Nanobody variants against the UPF0235 protein ENM57_03375

The starting design is a 118-residue nanobody whose CDR loops sit against a helical patch and a neighboring strand of ENM57_03375, a UPF0235 protein from a Desulfurococcaceae archaeon. All structures and effects on binding are computed, not measured.

Target: MTLWVCAVSDDLRNKIMSIIMRNASESGEGVVVTIRVEEDGEEGLFVESDELVYRTPATIGSGRENAALVSFLARTLRIPSSRIDVVYGARERVKRIMISGIDLEELVLKLLRVIRLI

Starting binder: EVQLQESGGGLVQAGGSLRLSCAASGSPVFILNIGWYRQAPGKQREVVAVIKALGRIEYVDSVKGRFTISRDNAKNTVYLQMNSLKPEDTAVYYCNVVRSRRREPGEWGKGTLVTVSS

Predicted complex (target, then binder):
């Protein structure tokens, strides 16, 4: 059974929220979030050592991992992909993603429903 | 659904101090942008101070150096410390979430009355 952040204790949930906040900044009409990408057979978004980690079967540096990340966020956050852009680190493992038309409170709450612990 | 409740108002002589409290439930304050507002008789409600989720603080010029907004995450409460109070600070004080114009504004509470006598 998959363990989702939204199903855990208030203390752990607040800790995860704090990690999201430390990896986020406001920019214009949206939020920039920092995500480290890893290769793995199972796609998902996780928290590791104060970082947000997106795991994907796509090869890092190919550009496919960027498309996979944007598609994953669009699907799971229910935000049009046209509002999601890789604005830094397109060829690096650590990427900055601009999500337009959302405030920080909204993004944090949406991410809590997506992040897996295992 | 965050709920906010104001308290701490009262009658104080000019030059005195009061601390207002904005107690939150339903959401942690550290992911919220929260503002203090005031409405004097016959006037429109105006923003006094804002504390952003990421820590940035803004004040209206008339209160700079006299008022301090702060946040206690453990108590889930935002404070407005008001020093060197003047009769023109007399108003009903409200706290509310500060959200993008795209979102519905938060519901206004009853507020807390601050009366500064000369």
């Amino acid at each position: 059974m998959t363990l989702w952040v939204c199903a855990v204790s208030d203390d752990l949930r607040n800790k995860i929220m704090s990690i999201i906040m430390r990896n986020a900044s406001e920019s214009g009409e949206g939020v920039v979030v920092t995500i480290r990408v890893e290769e793995d057979g199972e796609e998902g978004l996780f928290v590791e050592s104060d970082e947000l980690v997106y795991r994907t079967p796509a090869t890092i540096g190919s550009g496919r991992e960027n498309a996979a990340l944007v598609s994953f966020l669009a699907r799971t956050l229910r935000i049009p992909s046209s509002r999601i852009d890789v604005v830094y680190g397109a060829r690096e493992r650590v990427k900055r993603i601009m999500i337009s038309g959302i405030d920080l409170e909204e993004l944090v709450l949406k991410l809590l429903r997506v992040i897996r612990l295992i | 659904e965050v709920q906010l409740q104001e308290s701490g108002g009262g009658l104080v002589q000019a030059g005195g101090s009061l601390r207002l409290s904005c107690a939150a439930s339903g959401s942690p304050v550290f992911i919220l942008n929260i503002g203090w507002y005031r409405q004097a008789p016959g006037k429109q409600r105006e923003v006094v101070a804002v504390i952003k989720a990421l820590g940035r603080i803004e004040y209206v010029d008339s209160v700079k150096g006299r008022f301090t907004i702060s946040r206690d995450n453990a108590k889930n409460t935002v404070y407005l410390q008001m020093n060197s109070l003047k009769p023109e600070d007399t108003a009903v004080y409200y706290c509310n979430v500060v959200r993008s114009r795209r979102r519905e504004p938060g519901e206004w509470g009853k507020g807390t009355l601050v009366t500064v006598s000369s």

Numbering is sequential along each chain, with no antibody scheme. In the binder's CDR1, Pro28, Phe30 and Ile31 cover a hydrophobic surface around target Met17, Met21 and Leu109. In CDR2, Leu54 rests by target Leu104 and Lys52 pairs with target Glu26. The CDR3 arginines at 99, 102 and 103 face the target's acidic Asp103, Glu105 and Glu106. Each variant mutates the best binder so far, called the reference, and is compared with it.

Pro28Phe replaces a proline that lies against target Met17. Predicted affinity is much lower, and the binder cannot be placed reliably. The phenyl ring may be too large, or CDR1 may need proline's rigidity.

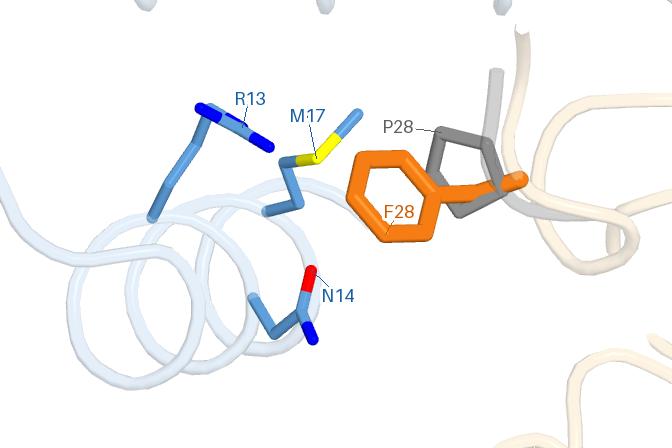
Pro28Phe, with the old side chain in gray, the new one in orange, and target Arg13, Asn14 and Met17 in blue. The close-ups each come from a single predicted structure, whose polar contacts are dashed; only those that persist from model to model count as bonds in the text.

Leu32Ile/Leu54Arg changes one leucine touching target Glu105 and another touching target Met21, Ser25 and Leu104. The variant scores far below the reference. Ile32 keeps its contact, while Arg54 hydrogen-bonds to the target backbone at Met21 and Ala24 but leaves Leu104. Lost hydrophobic packing could be the cost, though CDR3 contacts also shift.

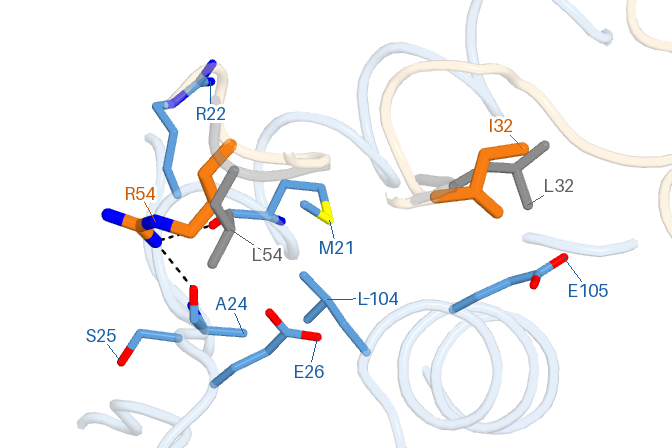
Leu32Ile/Leu54Arg beside target Met21, Ala24, Ser25, Leu104 and Glu105.

Leu32His/Arg102Asn alters the leucine on target Glu105 and an arginine that bonds to the target's Gly101 backbone and Glu106. The result is a predicted gain, and this becomes the reference. His32 still lies against Glu105, and Asn102 has no lasting contact. Binder Ser100 gains hydrogen bonds to target Asp103, and binder Ile31 reaches Glu105, which loses its salt bridge to binder Arg99. The loops may settle better, but this variant alone cannot show which mutation helps.

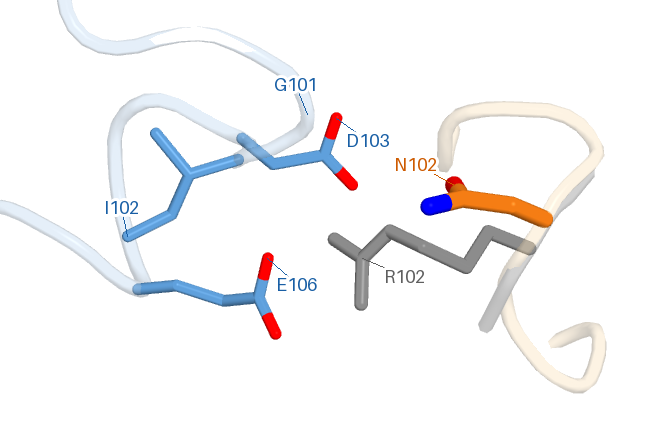
Arg102Asn near target Gly101, Asp103 and Glu106.

In the new reference, binder Asn33 hydrogen-bonds to target Glu26, and binder Arg103 forms salt bridges with target Asp103, Glu105 and Glu106. Asn33Arg/Arg103Tyr is computed to be strongly unfavorable, with no dependable binding mode. Removing the positive charge from the acidic cluster is a likely cause, although Arg33 may also crowd the interface.

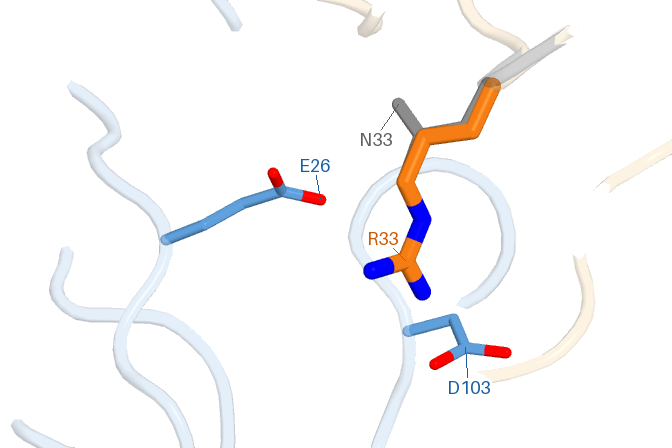
Asn33Arg laid onto the reference pose, with target Glu26 and Asp103.

Ile31Pro changes the residue nestled among target Met17, Glu105 and Leu109. The predicted loss is large, and the binder's position becomes uncertain. Proline probably fills less of this space and may bend the loop.

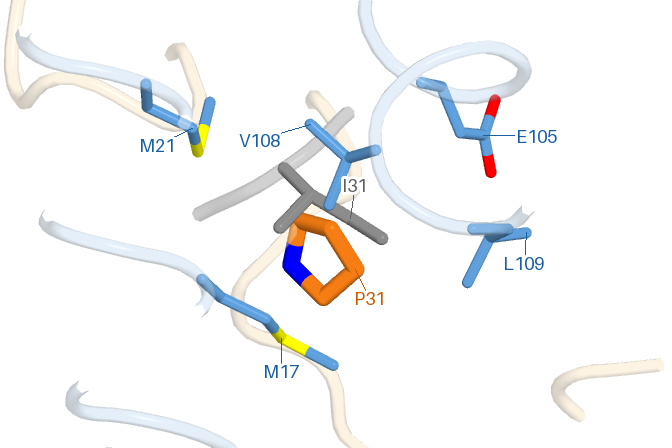
Ile31Pro among target Met17, Met21, Glu105 and Leu109.

Leu54Gln/Ser100Thr replaces the leucine by target Met21, Ser25 and Leu104 and the serine bonded to target Asp103. It scores below the reference. Gln54 still touches Leu104 and hydrogen-bonds to the target backbone, and Thr100 keeps the Asp103 bonds, but binder Lys52 loses target Glu26. The new polar contacts may not repay the cost of stripping water from glutamine and breaking that salt bridge.

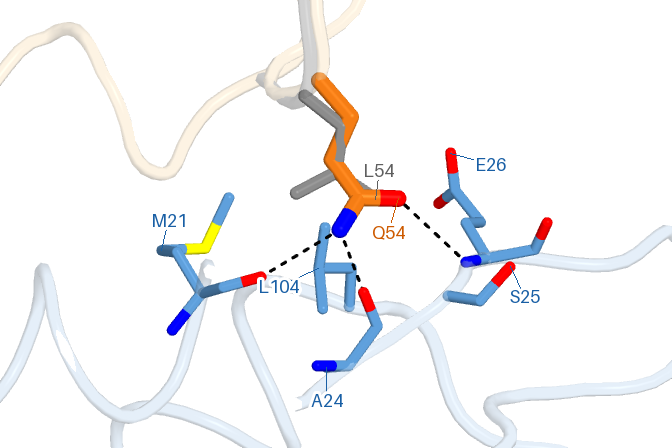
Leu54Gln with target Met21, Ala24, Glu26 and Leu104.

Asn102Arg puts arginine back where asparagine has no stable partner. Predicted affinity is higher, and the variant becomes the reference, with His32 retained. Arg102 again hydrogen-bonds to the backbone of target Gly101 and pairs with target Glu106, presumably because it has the reach and charge that asparagine lacks. The earlier gain therefore traces to Leu32His.

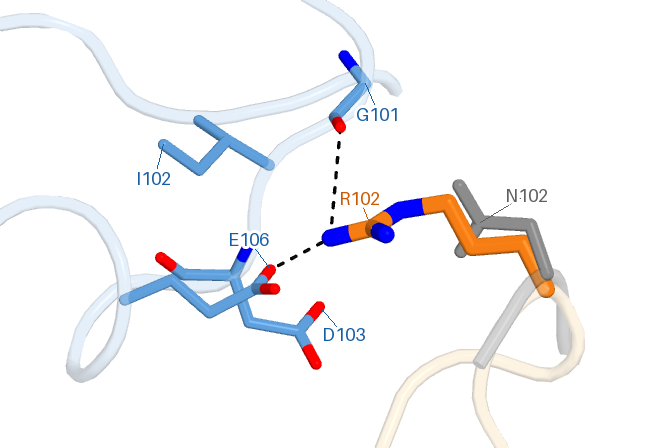
Asn102Arg near target Gly101, Asp103 and Glu106.

Ile31Asn/Arg99Gln changes the isoleucine on target Met17, Glu105 and Leu109 and an arginine that now only grazes target Asp103 and Glu105. A large predicted loss follows, with no well-defined complex. A polar amide on the hydrophobic patch is the likelier problem, but the lost charge could contribute.

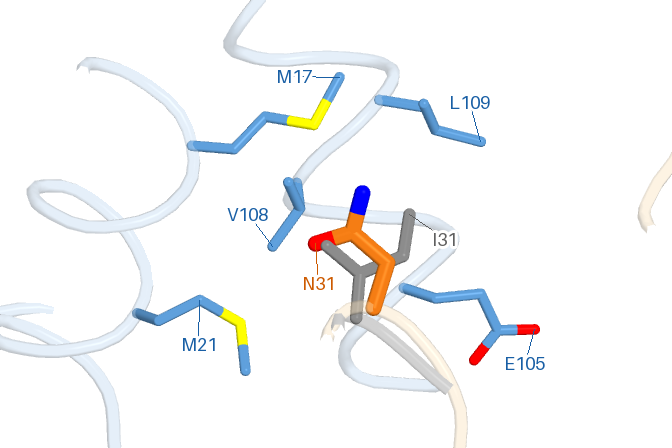
Ile31Asn laid onto the reference pose, with target Met17, Glu105 and Leu109.

Ala53Leu enlarges a residue in marginal contact with target Met21 and Leu104. It scores far below the reference and yields no trustworthy placement. There is probably little spare room here.

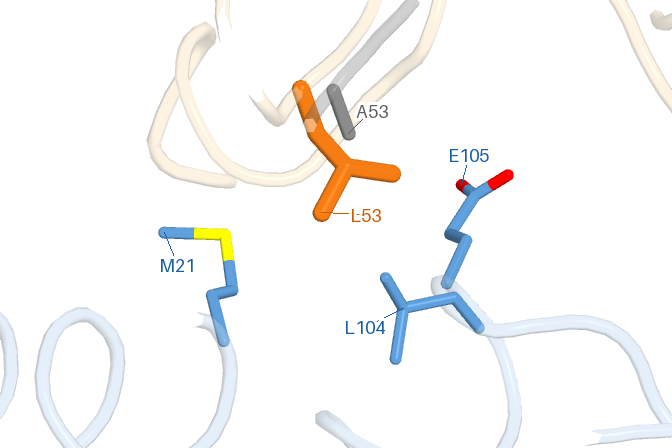
Ala53Leu beside target Met21, Leu104 and Glu105.

Pro28Ile/Leu54Lys replaces the proline on target Met17 and the leucine on target Met21, Ser25 and Leu104. Predicted affinity is much lower. Ile28 still meets Met17, and Lys54 touches Leu104 while bonding to the target backbone at Met21 and Ala24. A looser CDR1 or a charge in a largely nonpolar site could be responsible.

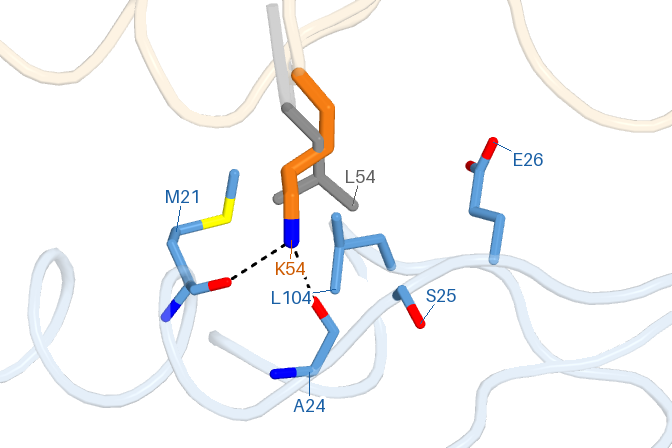
Leu54Lys with target Met21, Ala24, Ser25 and Leu104.

His32Tyr/Ala53Pro alters the histidine against target Glu105 and the alanine near target Met21 and Leu104. The pair is computed to be highly unfavorable. Tyr32 keeps Glu105 and Pro53 meets Met21, but binder Lys52 loses target Glu26, and binder Leu54 leaves target Ser25 and Leu104. This suggests that proline distorts CDR2, though tyrosine may share the blame.

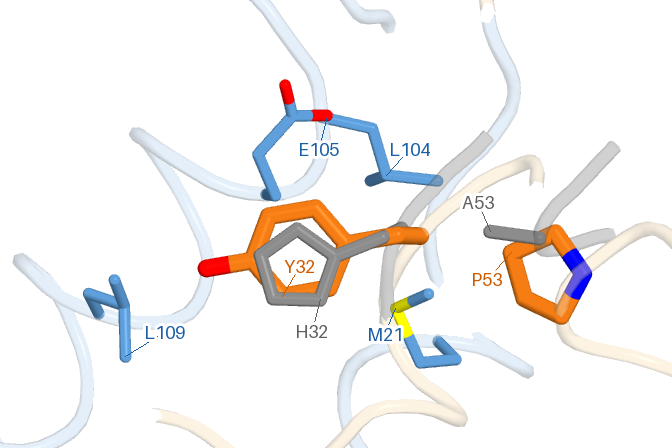
His32Tyr/Ala53Pro beside target Met21, Leu104, Glu105 and Leu109.

Leu54Phe/Arg99His puts rings in place of the leucine on target Met21, Ser25 and Leu104 and the arginine at the edge of the acidic cluster. The predicted loss is large, leaving the binding mode unresolved. Phenylalanine may be too bulky for the site, but its effect cannot be separated from that of His99.

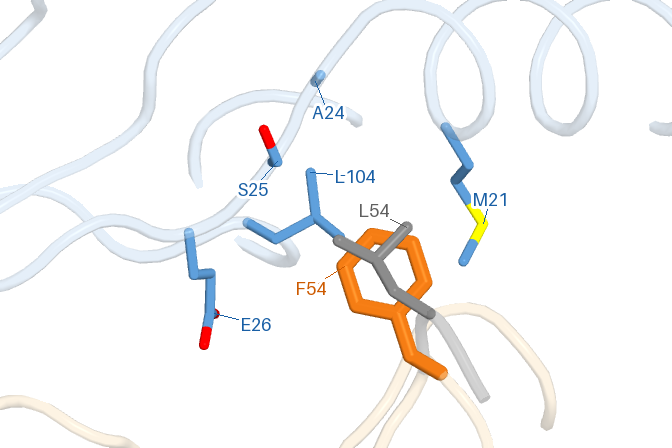
Leu54Phe with target Met21, Ser25 and Leu104.

Ile31Glu swaps the side chain touching target Met17, Glu105 and Leu109 for an acid. It scores far below the reference, and no reliable complex emerges. The carboxylate would probably be partly buried and repelled by Glu105.

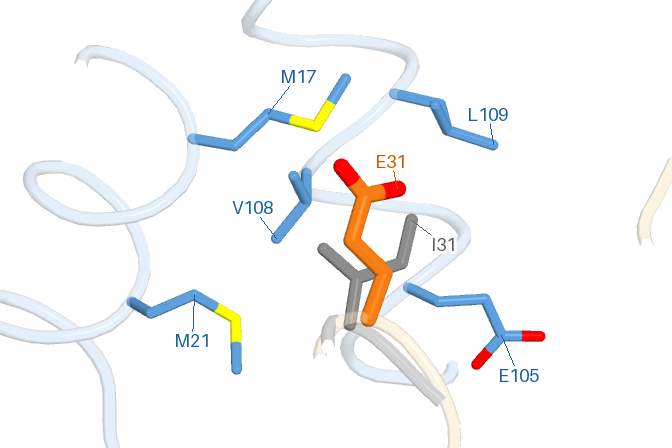
Ile31Glu laid onto the reference pose, with target Met17, Glu105 and Leu109.

Arg99Lys/Arg102Ser changes the arginine skirting target Asp103 and Glu105 and the one holding target Gly101 and Glu106. Predicted affinity is much lower, and the docking is uncertain. Serine cannot form the Glu106 salt bridge, yet the binder stays in place with Asn102, so Lys99 may matter too.

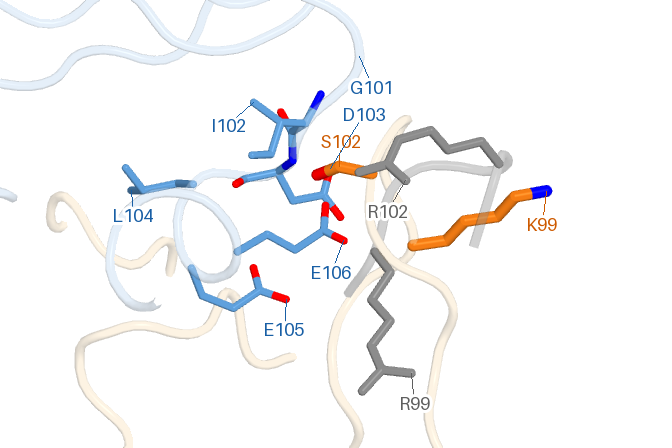
Arg99Lys/Arg102Ser laid onto the reference pose, with target Gly101 through Glu106.

Ile31Trp brings a large aromatic group to the position contacting target Met17, Glu105 and Leu109. It is computed to be very unfavorable, with no settled orientation. Taken with the other replacements here, this suggests that the site selects for size and shape as well as hydrophobicity.

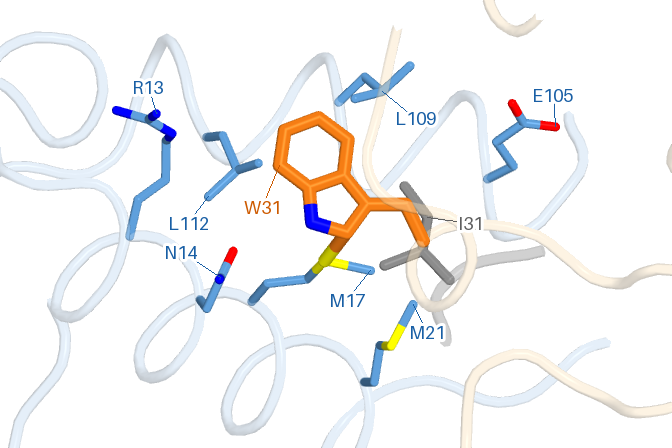
Ile31Trp among target Met17, Met21, Glu105, Leu109 and Leu112.

Phe30Ile replaces the ring lying across target Asn14, Met17 and Ser18. This gives a large predicted loss and no credible placement. A shorter, branched side chain probably cannot cover the helix as the flat ring does.

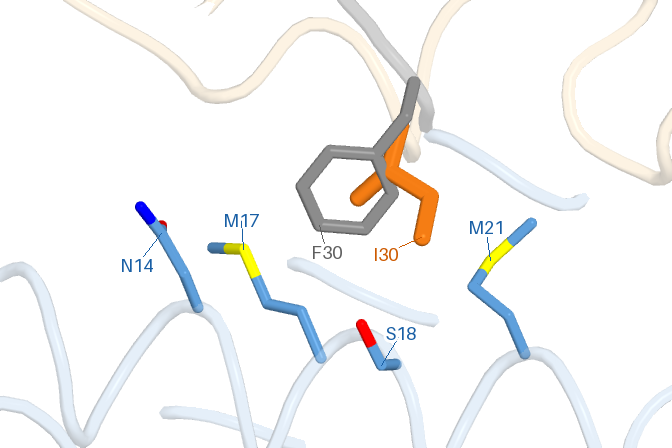
Phe30Ile against target Asn14, Met17, Ser18 and Met21.

Ser100His changes a serine that hydrogen-bonds to target Asp103 through both backbone and hydroxyl. The variant scores below the reference. His100 keeps the backbone bond, touches target Gly101 and bonds to the backbone of target Glu29. These additions seem not to offset the lost hydroxyl bond and the approach of binder Arg102 to the like-charged target Arg83.

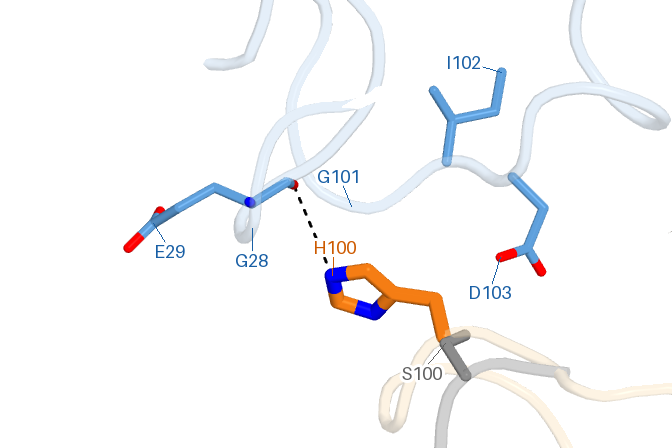
Ser100His near target Glu29, Gly101 and Asp103.

The best design is the reference left by Asn102Arg. It differs from the start only by Leu32His, scores far above it, and has a confidently modelled interface. Leucine and histidine both lie against target Glu105, so that contact does not explain the gain, though a polar ring plausibly suits an acidic neighbor better.

Final binder: EVQLQESGGGLVQAGGSLRLSCAASGSPVFIHNIGWYRQAPGKQREVVAVIKALGRIEYVDSVKGRFTISRDNAKNTVYLQMNSLKPEDTAVYYCNVVRSRRREPGEWGKGTLVTVSS

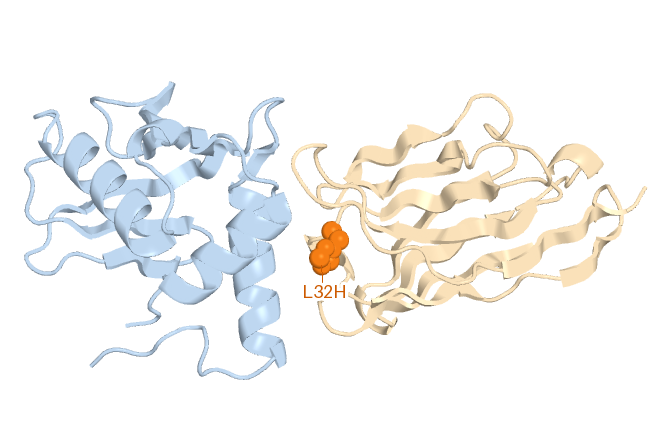
The final complex, with the target in pale blue, the binder in pale orange and the Leu32His side chain as orange spheres.

The predictions favor a binder that fits the hydrophobic patch around target Met17 and Met21 closely, with proline at 28, an aromatic ring at 30, isoleucine at 31, a small residue at 53 and leucine at 54. Toward the target's acidic Asp103, Glu105 and Glu106, they favor histidine at 32, a small hydroxyl side chain at 100 and arginines at 102 and 103, while binder Asn33 and Lys52 hold target Glu26. The evidence at binder positions 33, 54, 99 and 103 comes only from paired mutations, and position 52 is untested. The predictions argue against added bulk at 28, 31 or 53, proline or polar groups at 31, removing CDR3 arginines, and trading hydrophobic packing at 54 for backbone hydrogen bonds.